# Edits to an 83-Residue Minibinder Against a Pseudomonas Epimerase

The target is a nucleoside-diphosphate-sugar epimerase from Pseudomonas, possibly a single domain of it.

Target sequence: MDIAFCCLGTTIKQAGSQDAFKAVDLDMVTAFASRARELGARHLLVISAVGADPQSSTFYNRVKGEMEQALRAQGWPQLTIARPSLLVGSRPETRWVEQLAAPIAKLIPGKYGAIEACHLARALWRLALEEQNGERIVESDELRKLGK

Starting binder sequence: EEEEEVEELLEEVEEELEELVEEAVEEVGDEEDAEFIRAKAVIILELLKMSKNKKNIKTMLHLLRIAKKRRNYYFPFSLFLSN

The predicted pose of the binder on its target:
Amino acid sequence: MDIAFCCLGTTIKQAGSQDAFKAVDLDMVTAFASRARELGARHLLVISAVGADPQSSTFYNRVKGEMEQALRAQGWPQLTIARPSLLVGSRPETRWVEQLAAPIAKLIPGKYGAIEACHLARALWRLALEEQNGERIVESDELRKLGK
Amino acid sequence: EEEEEVEELLEEVEEELEELVEEAVEEVGDEEDAEFIRAKAVIILELLKMSKNKKNIKTMLHLLRIAKKRRNYYFPFSLFLSN
Repeated sequence: MDIAFCCLGTTIKQAGSQDAFKAVDLDMVTAFASRARELGARHLLVISAVGADPQSSTFYNRVKGEMEQALRAQGWPQLTIARPSLLVGSRPETRWVEQLAAPIAKLIPGKYGAIEACHLARALWRLALEEQNGERIVESDELRKLGK
Repeated sequence: EEEEEVEELLEEVEEELEELVEEAVEEVGDEEDAEFIRAKAVIILELLKMSKNKKNIKTMLHLLRIAKKRRNYYFPFSLFLSN
């Protein structure tokens, strides 16, 4: 059974521009998915984000929504779209944490720690083993339950 | 035997992935982005561990080496698992 996991993604800051962000989070994602289809994958699991919506007023959420639409158009036998809240660095409000005093920040372990990433991986693996046709969108609360 | 060989290959993947991540983290210069990159690496490694498939692990090892040579810090964060 051939399965493809797409964990591609960047931040607008890492990419350096909105256009560079789209090149990764939309174009590279759809290119990987197309290649995986050519190689025989029947199930694609993709990491999207909470708030993904092609009609969103925020650029980040709009690109994630556009990515989801592009994958739907590829006609996957089974498509799982995971929308986790961890790995989100795109909202202006989340930058408030960067303004904490430096000494306090050094004492706090990373906010996106290995434990939360392991939980998401476990959830994705469990979803990959489910047999169902069509599309499944898994929101962050369900992902947390599946990853425990 | 087969299980021992899988563990050795996973150790090689972990080493190559860690090196790639260190290079990528140095380029971003921002701790939040660095944590994002590290989280993706953990996800990929854990999925490979759960697959326990020698062929898929060898394929990832090859891709990691190509990504390091080409300085492509995005491509390795996708995974194709075949039987």

Every structure and outcome described here is computed, not measured in a laboratory, and should not be taken as experimental evidence of binding.

## K40R and L81I

Binder K40, on helix 2, uses its side chain to hydrogen-bond the backbone of target G9. Binder L81, on the edge strand, pairs backbone to backbone with target I3 and packs against target F5 and W125. This mutant changes both residues conservatively.

In silico it performs on a par with the starting design, which remains the current lead. R40 reaches the backbones of target C7 and L8 instead of G9, but sits near the like-charged target K64. I81 keeps all of L81's contacts. Similar chemistry at both positions probably explains the small effect.

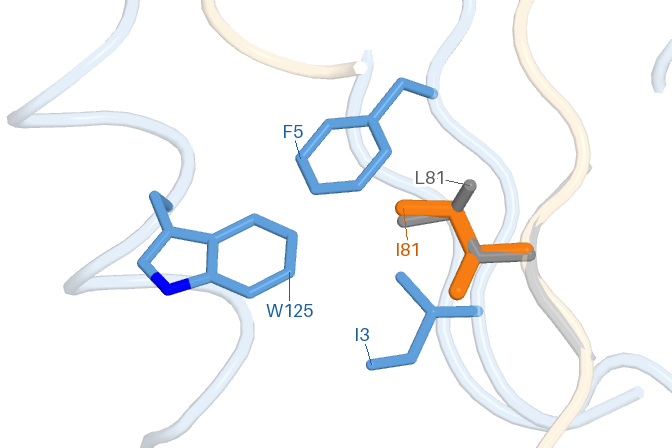
Close-up of L81I, with the old side chain in gray, the new one in orange and target residues I3, F5 and W125 in blue. In every panel, a dashed line is a polar contact in that particular model; the text counts only contacts that most of the models share.

## E32D and S78A

Binder E32, on helix 2, lies close to target E98, another negative charge. Binder S78, on the strand, packs on target L8 and F32. One substitution shortens the acid; the other removes a hydroxyl.

The mutant outperforms the current lead in silico and replaces it, so D32 and A78 carry forward. D32 has no steady target contact, while A78 still packs on L8 and F32. Less repulsion near E98 and a less polar residue beside L8 and F32 may both help, though the pair is not separated here. L81 loses its packing on target W125.

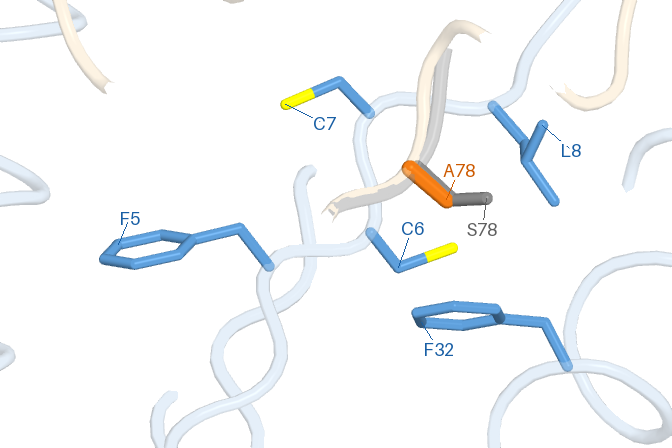
Close-up of S78A, with target residues F5, C6, C7, L8 and F32.

## A39W and Y74S

Binder A39, on helix 2, only grazes target A117. Binder Y74, in the loop before the strand, packs on target T10, V24 and M28. The substitutions add a large aromatic ring at one position and remove one at the other.

The result is level with the current lead in silico, which stays in place. W39 packs on target A117 and L120, and its side chain hydrogen-bonds the backbone of I115. S74 keeps only M28. Gains at one site may offset losses at the other, but the paired result cannot confirm it.

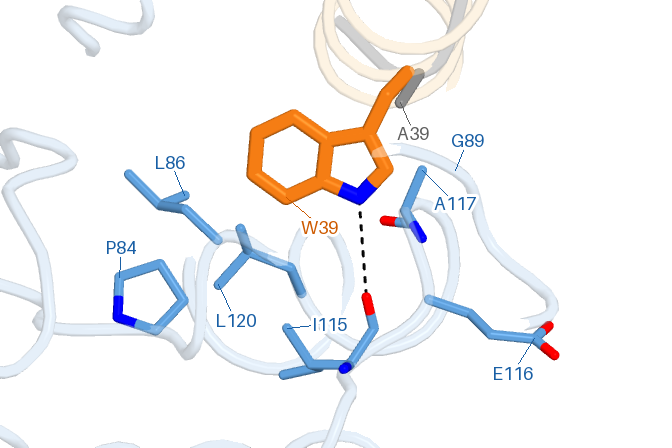
Close-up of A39W, with target residues P84, L86, G89, I115, E116, A117 and L120.

## D33E and L47M

Binder D33, on helix 2, hydrogen-bonds target T11 and the backbone of target Q14. Binder L47, further along the helix, packs on target F5, A121 and W125. Both substitutions keep the general character of the side chain.

Even so, the mutant underperforms the current lead by a wide margin in silico, and the lead is unchanged. E33 keeps the T11 hydrogen bond but loses the one to Q14. M47 keeps its hydrophobic neighbors and adds L124. The contacts do not readily explain so large a drop.

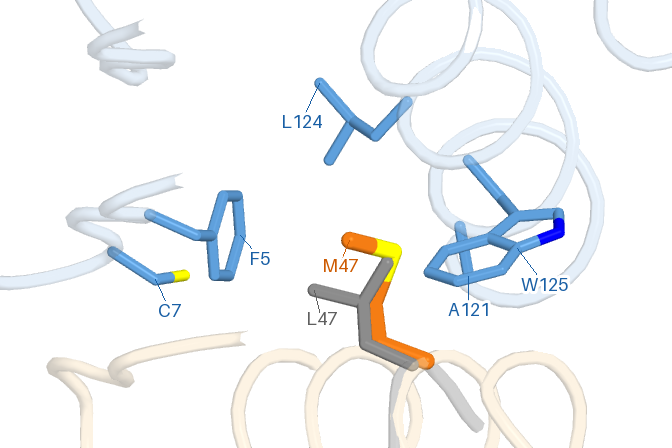
Close-up of L47M, with target residues F5, A121, L124, W125 and C7.

## L47S and Y74F

The same L47, set against target F5, A121 and W125, now becomes a small polar serine. Y74, against target T10, V24 and M28, loses only its hydroxyl.

In silico this mutant falls far short of the current lead, which is retained. The model offers no trustworthy placement for the complex, so there are no new contacts to compare. Serine is a poor substitute for leucine among hydrophobic residues, a likely contributor, although Y74F is not ruled out.

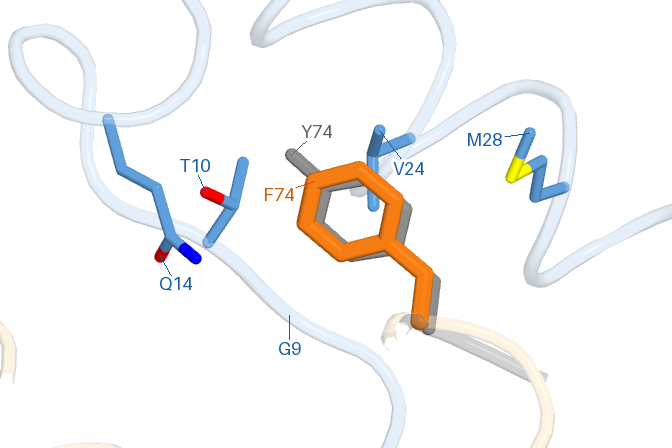
Close-up of Y74F, with target residues G9, T10, Q14, V24 and M28.

## M50H and A78K

Binder M50, near the end of helix 2, packs on target A121, R122 and W125. Binder A78 packs on target L8 and F32. The substitutions introduce an aromatic, polar histidine and a long, charged lysine.

The mutant underperforms in silico, leaving the current lead as it was. H50 retains only W125. K78 still packs on L8 and F32, and L81 regains W125. Lysine's charge may suit its hydrophobic neighbors poorly, but the contacts lost by H50 are an equally open explanation.

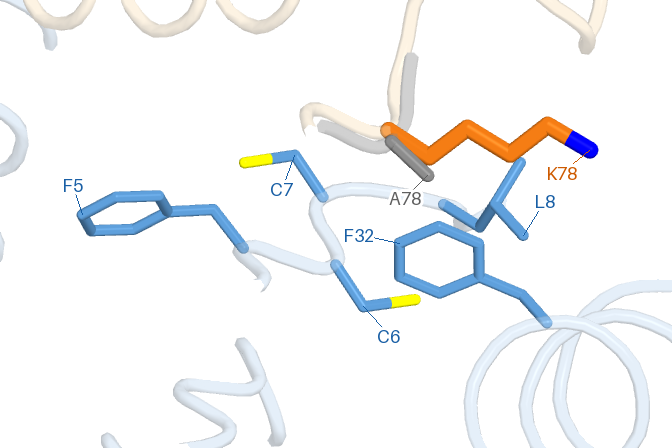
Close-up of A78K, with target residues F5, C6, C7, L8 and F32.

## I43E and L79V

Binder I43, on helix 2, packs on target A117, L120 and A121. Binder L79, on the strand, packs on target F5 and pairs with its backbone. One substitution brings in a negative charge; the other trims a hydrophobic side chain.

By a large margin, the current lead outperforms this mutant in silico and keeps its place. Again the model gives no dependable pose, hence no contacts to read. A charged glutamate facing alanines and a leucine is the more obvious liability, but the two changes are not separated.

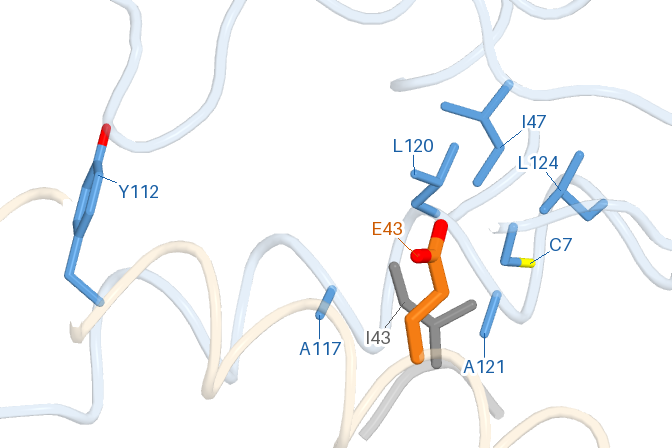
Close-up of I43E, with target residues C7, I47, Y112, A117, L120, A121 and L124.

## D30N, F77L and S82T

Binder D30, in the loop before helix 2, forms a salt bridge with target K13. Binder F77 packs on target L8 and pairs with the backbones of C7 and L8. Binder S82, near the chain end, lightly touches target D2.

This mutant is far weaker than the current lead in silico, and the lead does not change. N30 merely brushes K13, L77 keeps L8 but loses the backbone pairing with C7, and T82 packs on target I3. N83 also loses its backbone hydrogen bond to target D2. Losing the charge attraction to K13 may matter, but three edits share the result.

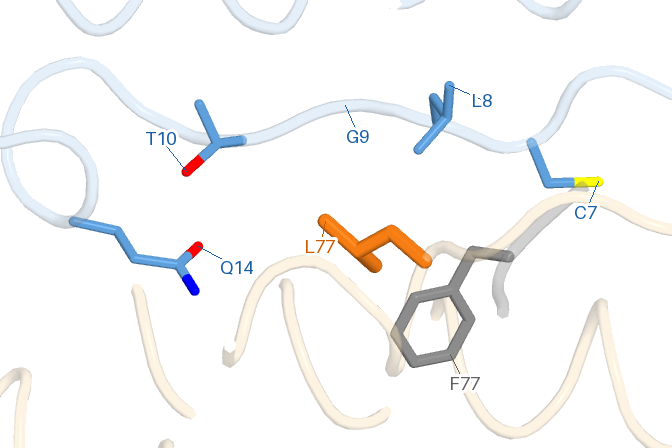
Close-up of F77L, with target residues C7, L8, G9, T10 and Q14.

## Y74F, F75M and L79Y

Y74 again packs on target T10, V24 and M28. Its neighbor F75 lightly touches target L8 and M28, while L79 packs on and pairs with target F5. All three change together.

The mutant underperforms the current lead in silico, so the lead stands. F74 exchanges M28 for Q14, M75 has no steady target contact, and Y79 preserves both the packing and the pairing at F5. These modest shifts do not identify a cause.

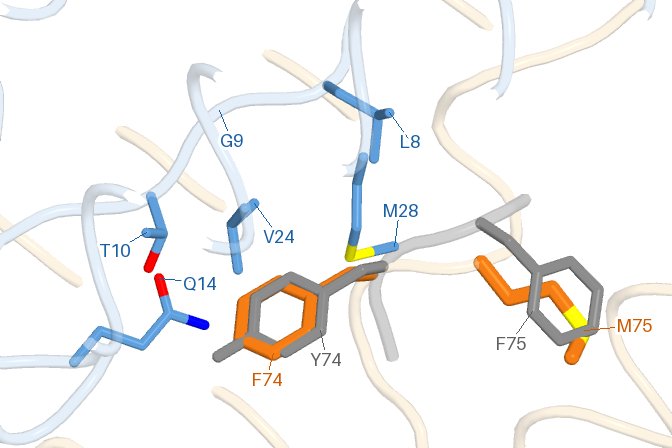
Close-up of Y74F and F75M, with target residues L8, G9, T10, Q14, V24 and M28.

## K40Y and L81H

K40 still hydrogen-bonds the backbone of target G9 through its side chain. L81 packs on target F5 and pairs with I3. Here an aromatic residue replaces the lysine, and a polar ring replaces the leucine.

In silico the mutant lands far below the current lead, which carries on unchanged. Y40 packs on target C7, L8, G9 and I47 but makes no hydrogen bond. H81 keeps the I3 pairing while trading F5 for W125. Extra packing apparently does not compensate for the lost polar contact, or for whatever histidine costs.

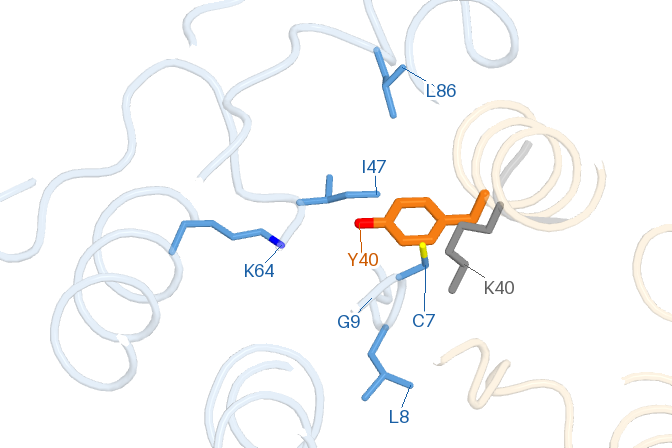
Close-up of K40Y, with target residues C7, L8, G9, I47, K64 and L86.

## A78G and L79I

A78 packs on target L8 and F32, and L79 on target F5. One substitution removes a side chain entirely; the other only changes a hydrophobic one's shape.

This mutant also underperforms in silico, and the current lead is kept. G78 grazes target F5, C7 and F32 without firm packing, whereas I79 reproduces L79's contacts. The missing side chain at 78 is a plausible reason. N83 also loses its hydrogen bond to target D2.

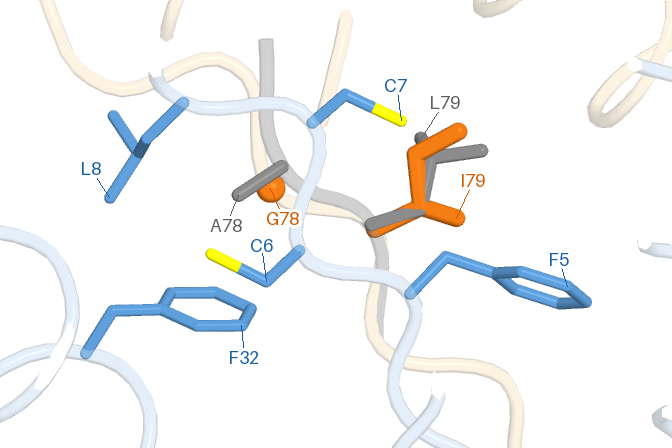
Close-up of L79I and A78G, with target residues F5, C6, C7, L8 and F32.

## Y74I and L79N

Y74 packs on target T10, V24 and M28; L79 packs on target F5 and pairs with its backbone. The substitutions put a non-aromatic hydrophobic residue at 74 and a polar one at 79.

Against the current lead, the mutant underperforms in silico and is not carried forward. I74 loses M28. N79 only skims target I3, A4 and F5, without the backbone pairing. Polar asparagine is probably a poor match for F5, though Y74I may contribute.

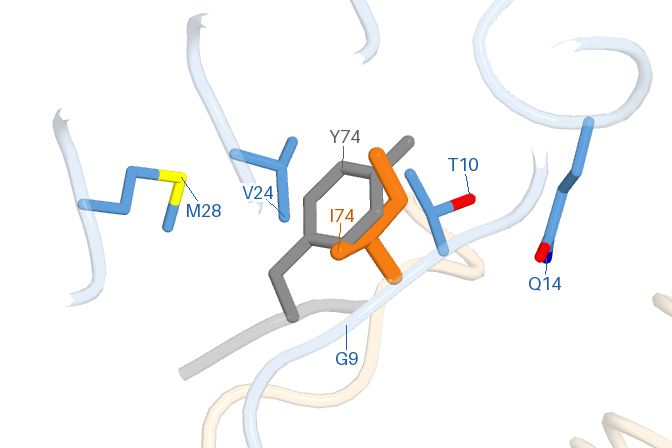
Close-up of Y74I, with target residues G9, T10, Q14, V24 and M28.

## A78H and S82Y

A78 packs on target L8 and F32, while S82 just reaches target D2. Both substitutions add a ring with polar character.

The current lead again outperforms the mutant in silico and remains in place. H78 keeps F32 but loses L8, and Y82 still makes only light contact with D2. Nearby, F80 loses its packing on target D2 and A41. Histidine's size and polarity may be awkward at 78, but S82Y cannot be excluded.

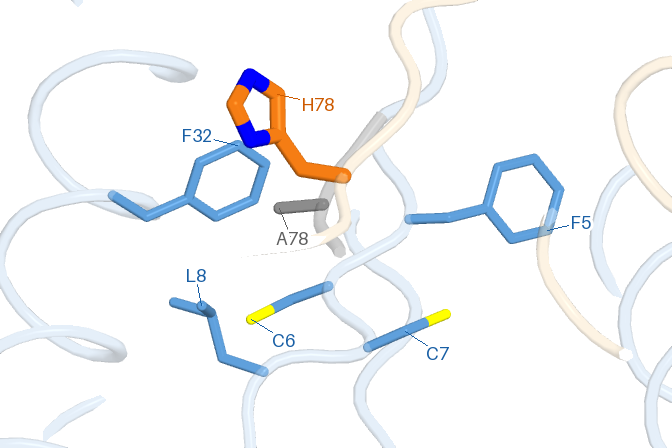
Close-up of A78H, with target residues F5, C6, C7, L8 and F32.

## L81Y and S82A

L81 packs on target F5 and pairs with I3; S82 lightly touches target D2. This mutant has a larger aromatic residue at 81 and a smaller nonpolar one at 82.

It underperforms in silico, and the current lead survives. Y81 keeps the pairing but packs on I3 rather than F5. A82 brushes target M1 instead of D2, and F80 loses D2 and A41. Tyrosine's bulk may disturb this end of the strand, an inference the paired edit leaves uncertain.

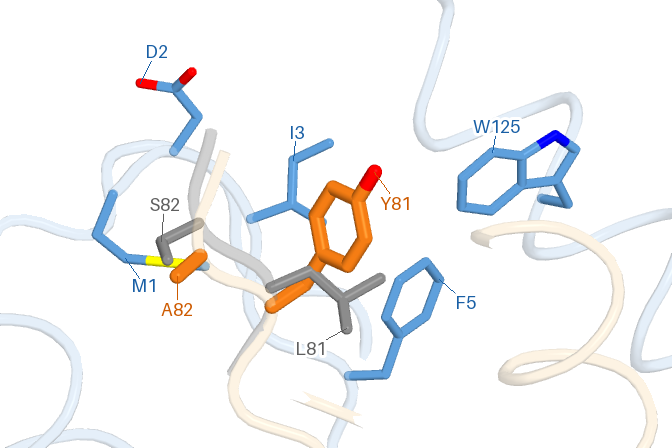
Close-up of L81Y and S82A, with target residues M1, D2, I3, F5 and W125.

## V42M and A78W

Binder V42, on helix 2, packs on target A117 and C118. A78 packs on target L8 and F32. Both substitutions increase side-chain size.

The larger residues underperform the current lead in silico, so it holds. M42 only lightly touches target A114, A117 and C118, and W78 keeps F32 but loses L8. Excess bulk is a reasonable suspect at either position.

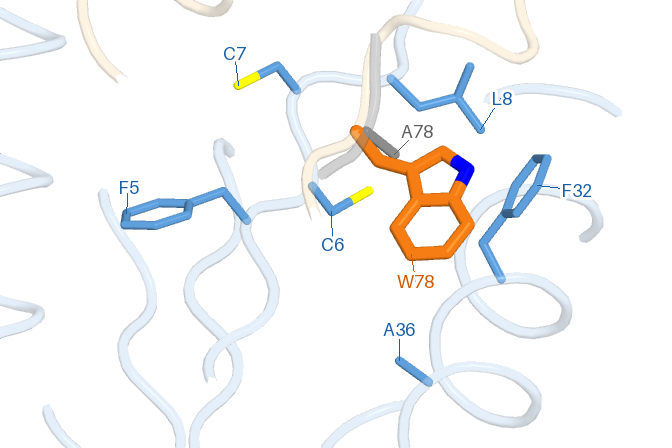
Close-up of A78W, with target residues F5, C6, C7, L8, F32 and A36.

## I37L and A78L

Binder I37, on helix 2, packs on target Q14, and A78 on target L8 and F32. Leucine replaces both.

In silico the mutant matches the current lead without displacing it. L37 barely meets Q14, but L78 adds target C6 to L8 and F32, and Y74 gains packing on L8. The added hydrophobic contact at 78 may balance the weaker one at 37.

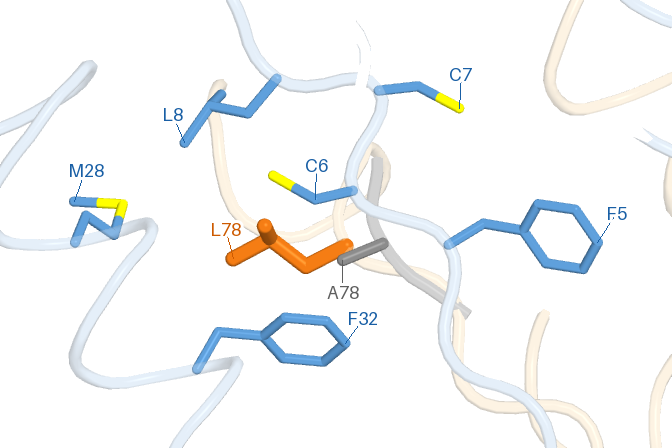
Close-up of A78L, with target residues F5, C6, C7, L8, M28 and F32.

## A78L and F80Y

A78L returns, now with a change at binder F80, a strand residue packed on target D2, A36, L39 and A41. F80Y keeps the aromatic ring and adds a hydroxyl.

This mutant outperforms the current lead in silico and becomes the new one, carrying L78 and Y80 forward. L78 again packs on target C6, L8 and F32. Y80 keeps all of F80's packing and gains side-chain hydrogen bonds to D2 and to the backbones of L39 and A41. That added polar contact is a likely benefit, although A78L may share the credit.

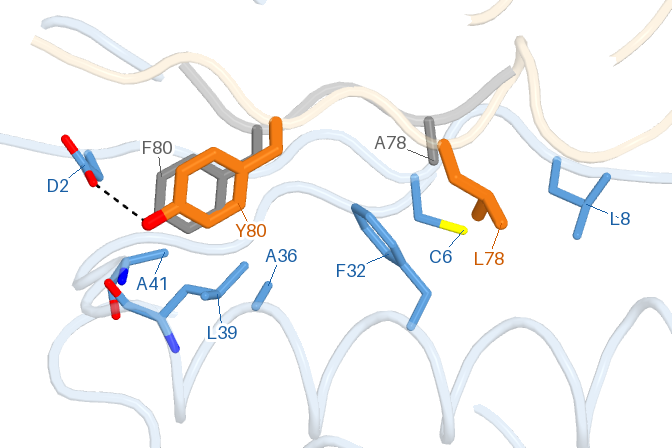
Close-up of F80Y and A78L, with target residues D2, C6, L8, F32, A36, L39 and A41.

## F36Q, K40R and F75A

Binder F36, on helix 2, packs on target G9, T10, T11 and L87. K40 packs on target G9 and hydrogen-bonds its backbone, while F75 has no steady target contact. All three are replaced.

The mutant outperforms the current lead in silico, and its three substitutions are carried forward. Q36 and A75 make no steady target contact. R40 packs on L8 and G9 and hydrogen-bonds the backbones of C7 and L8, despite the nearby K64. Arginine's extra hydrogen-bonding capacity may help, but the contacts do not show why losing F36's packing is tolerated.

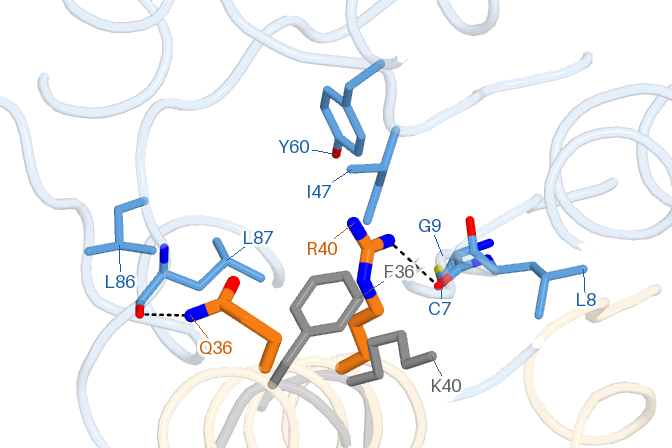
Close-up of K40R and F36Q, with target residues C7, L8, G9, I47, Y60, L86 and L87.

## The best design

This last lead is the best design overall, and it ranks far above the start in silico. It carries E32D, F36Q, K40R, F75A, S78L and F80Y.

Best binder sequence: EEEEEVEELLEEVEEELEELVEEAVEEVGDEDDAEQIRARAVIILELLKMSKNKKNIKTMLHLLRIAKKRRNYYAPFLLYLSN

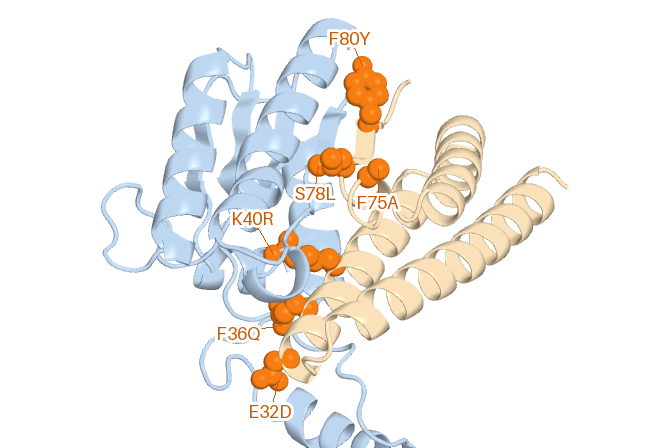
The whole complex, with the target in pale blue, the binder in pale orange and the side chains that differ from the start as orange spheres.

## What this target wants from a binder

The predictions favor a hydrophobic face on helix 2. Binder I43, L47 and M50 cover target A117, L120, A121 and W125, with L47 also reaching F5. Mutants with glutamate at 43, serine or methionine at 47, or histidine at 50 all underperform, though always alongside another change. V42 seems best left modest in size.

On the strand, 78 favors a compact hydrophobic side chain. Alanine and leucine appear in the leads, while mutants with glycine, lysine, histidine or tryptophan there do worse. Position 80 favors an aromatic ring with a hydroxyl, near target D2, L39 and A41. Leucine remains the safest choice at 79 and 81; isoleucine at 81 was neutral in its pair, while polar or larger replacements accompany losses.

Polar contacts matter around the edges. The predictions favor an acid at 30 facing target K13, aspartate at 33 near T11, and a long, basic side chain at 40 that can reach the backbones of C7, L8 or G9. Arginine at 40 is neutral in one combination and part of a gain in another; tyrosine appears only in a large loss.

Aromatic residues look sensible at 74 and 77, but less certainly: serine at 74 was neutral when paired with A39W. Position 36 does not appear to need its phenylalanine. The main things to avoid are charge against the hydrophobic patch, excess bulk at 78, and reading any paired result as proof about one residue.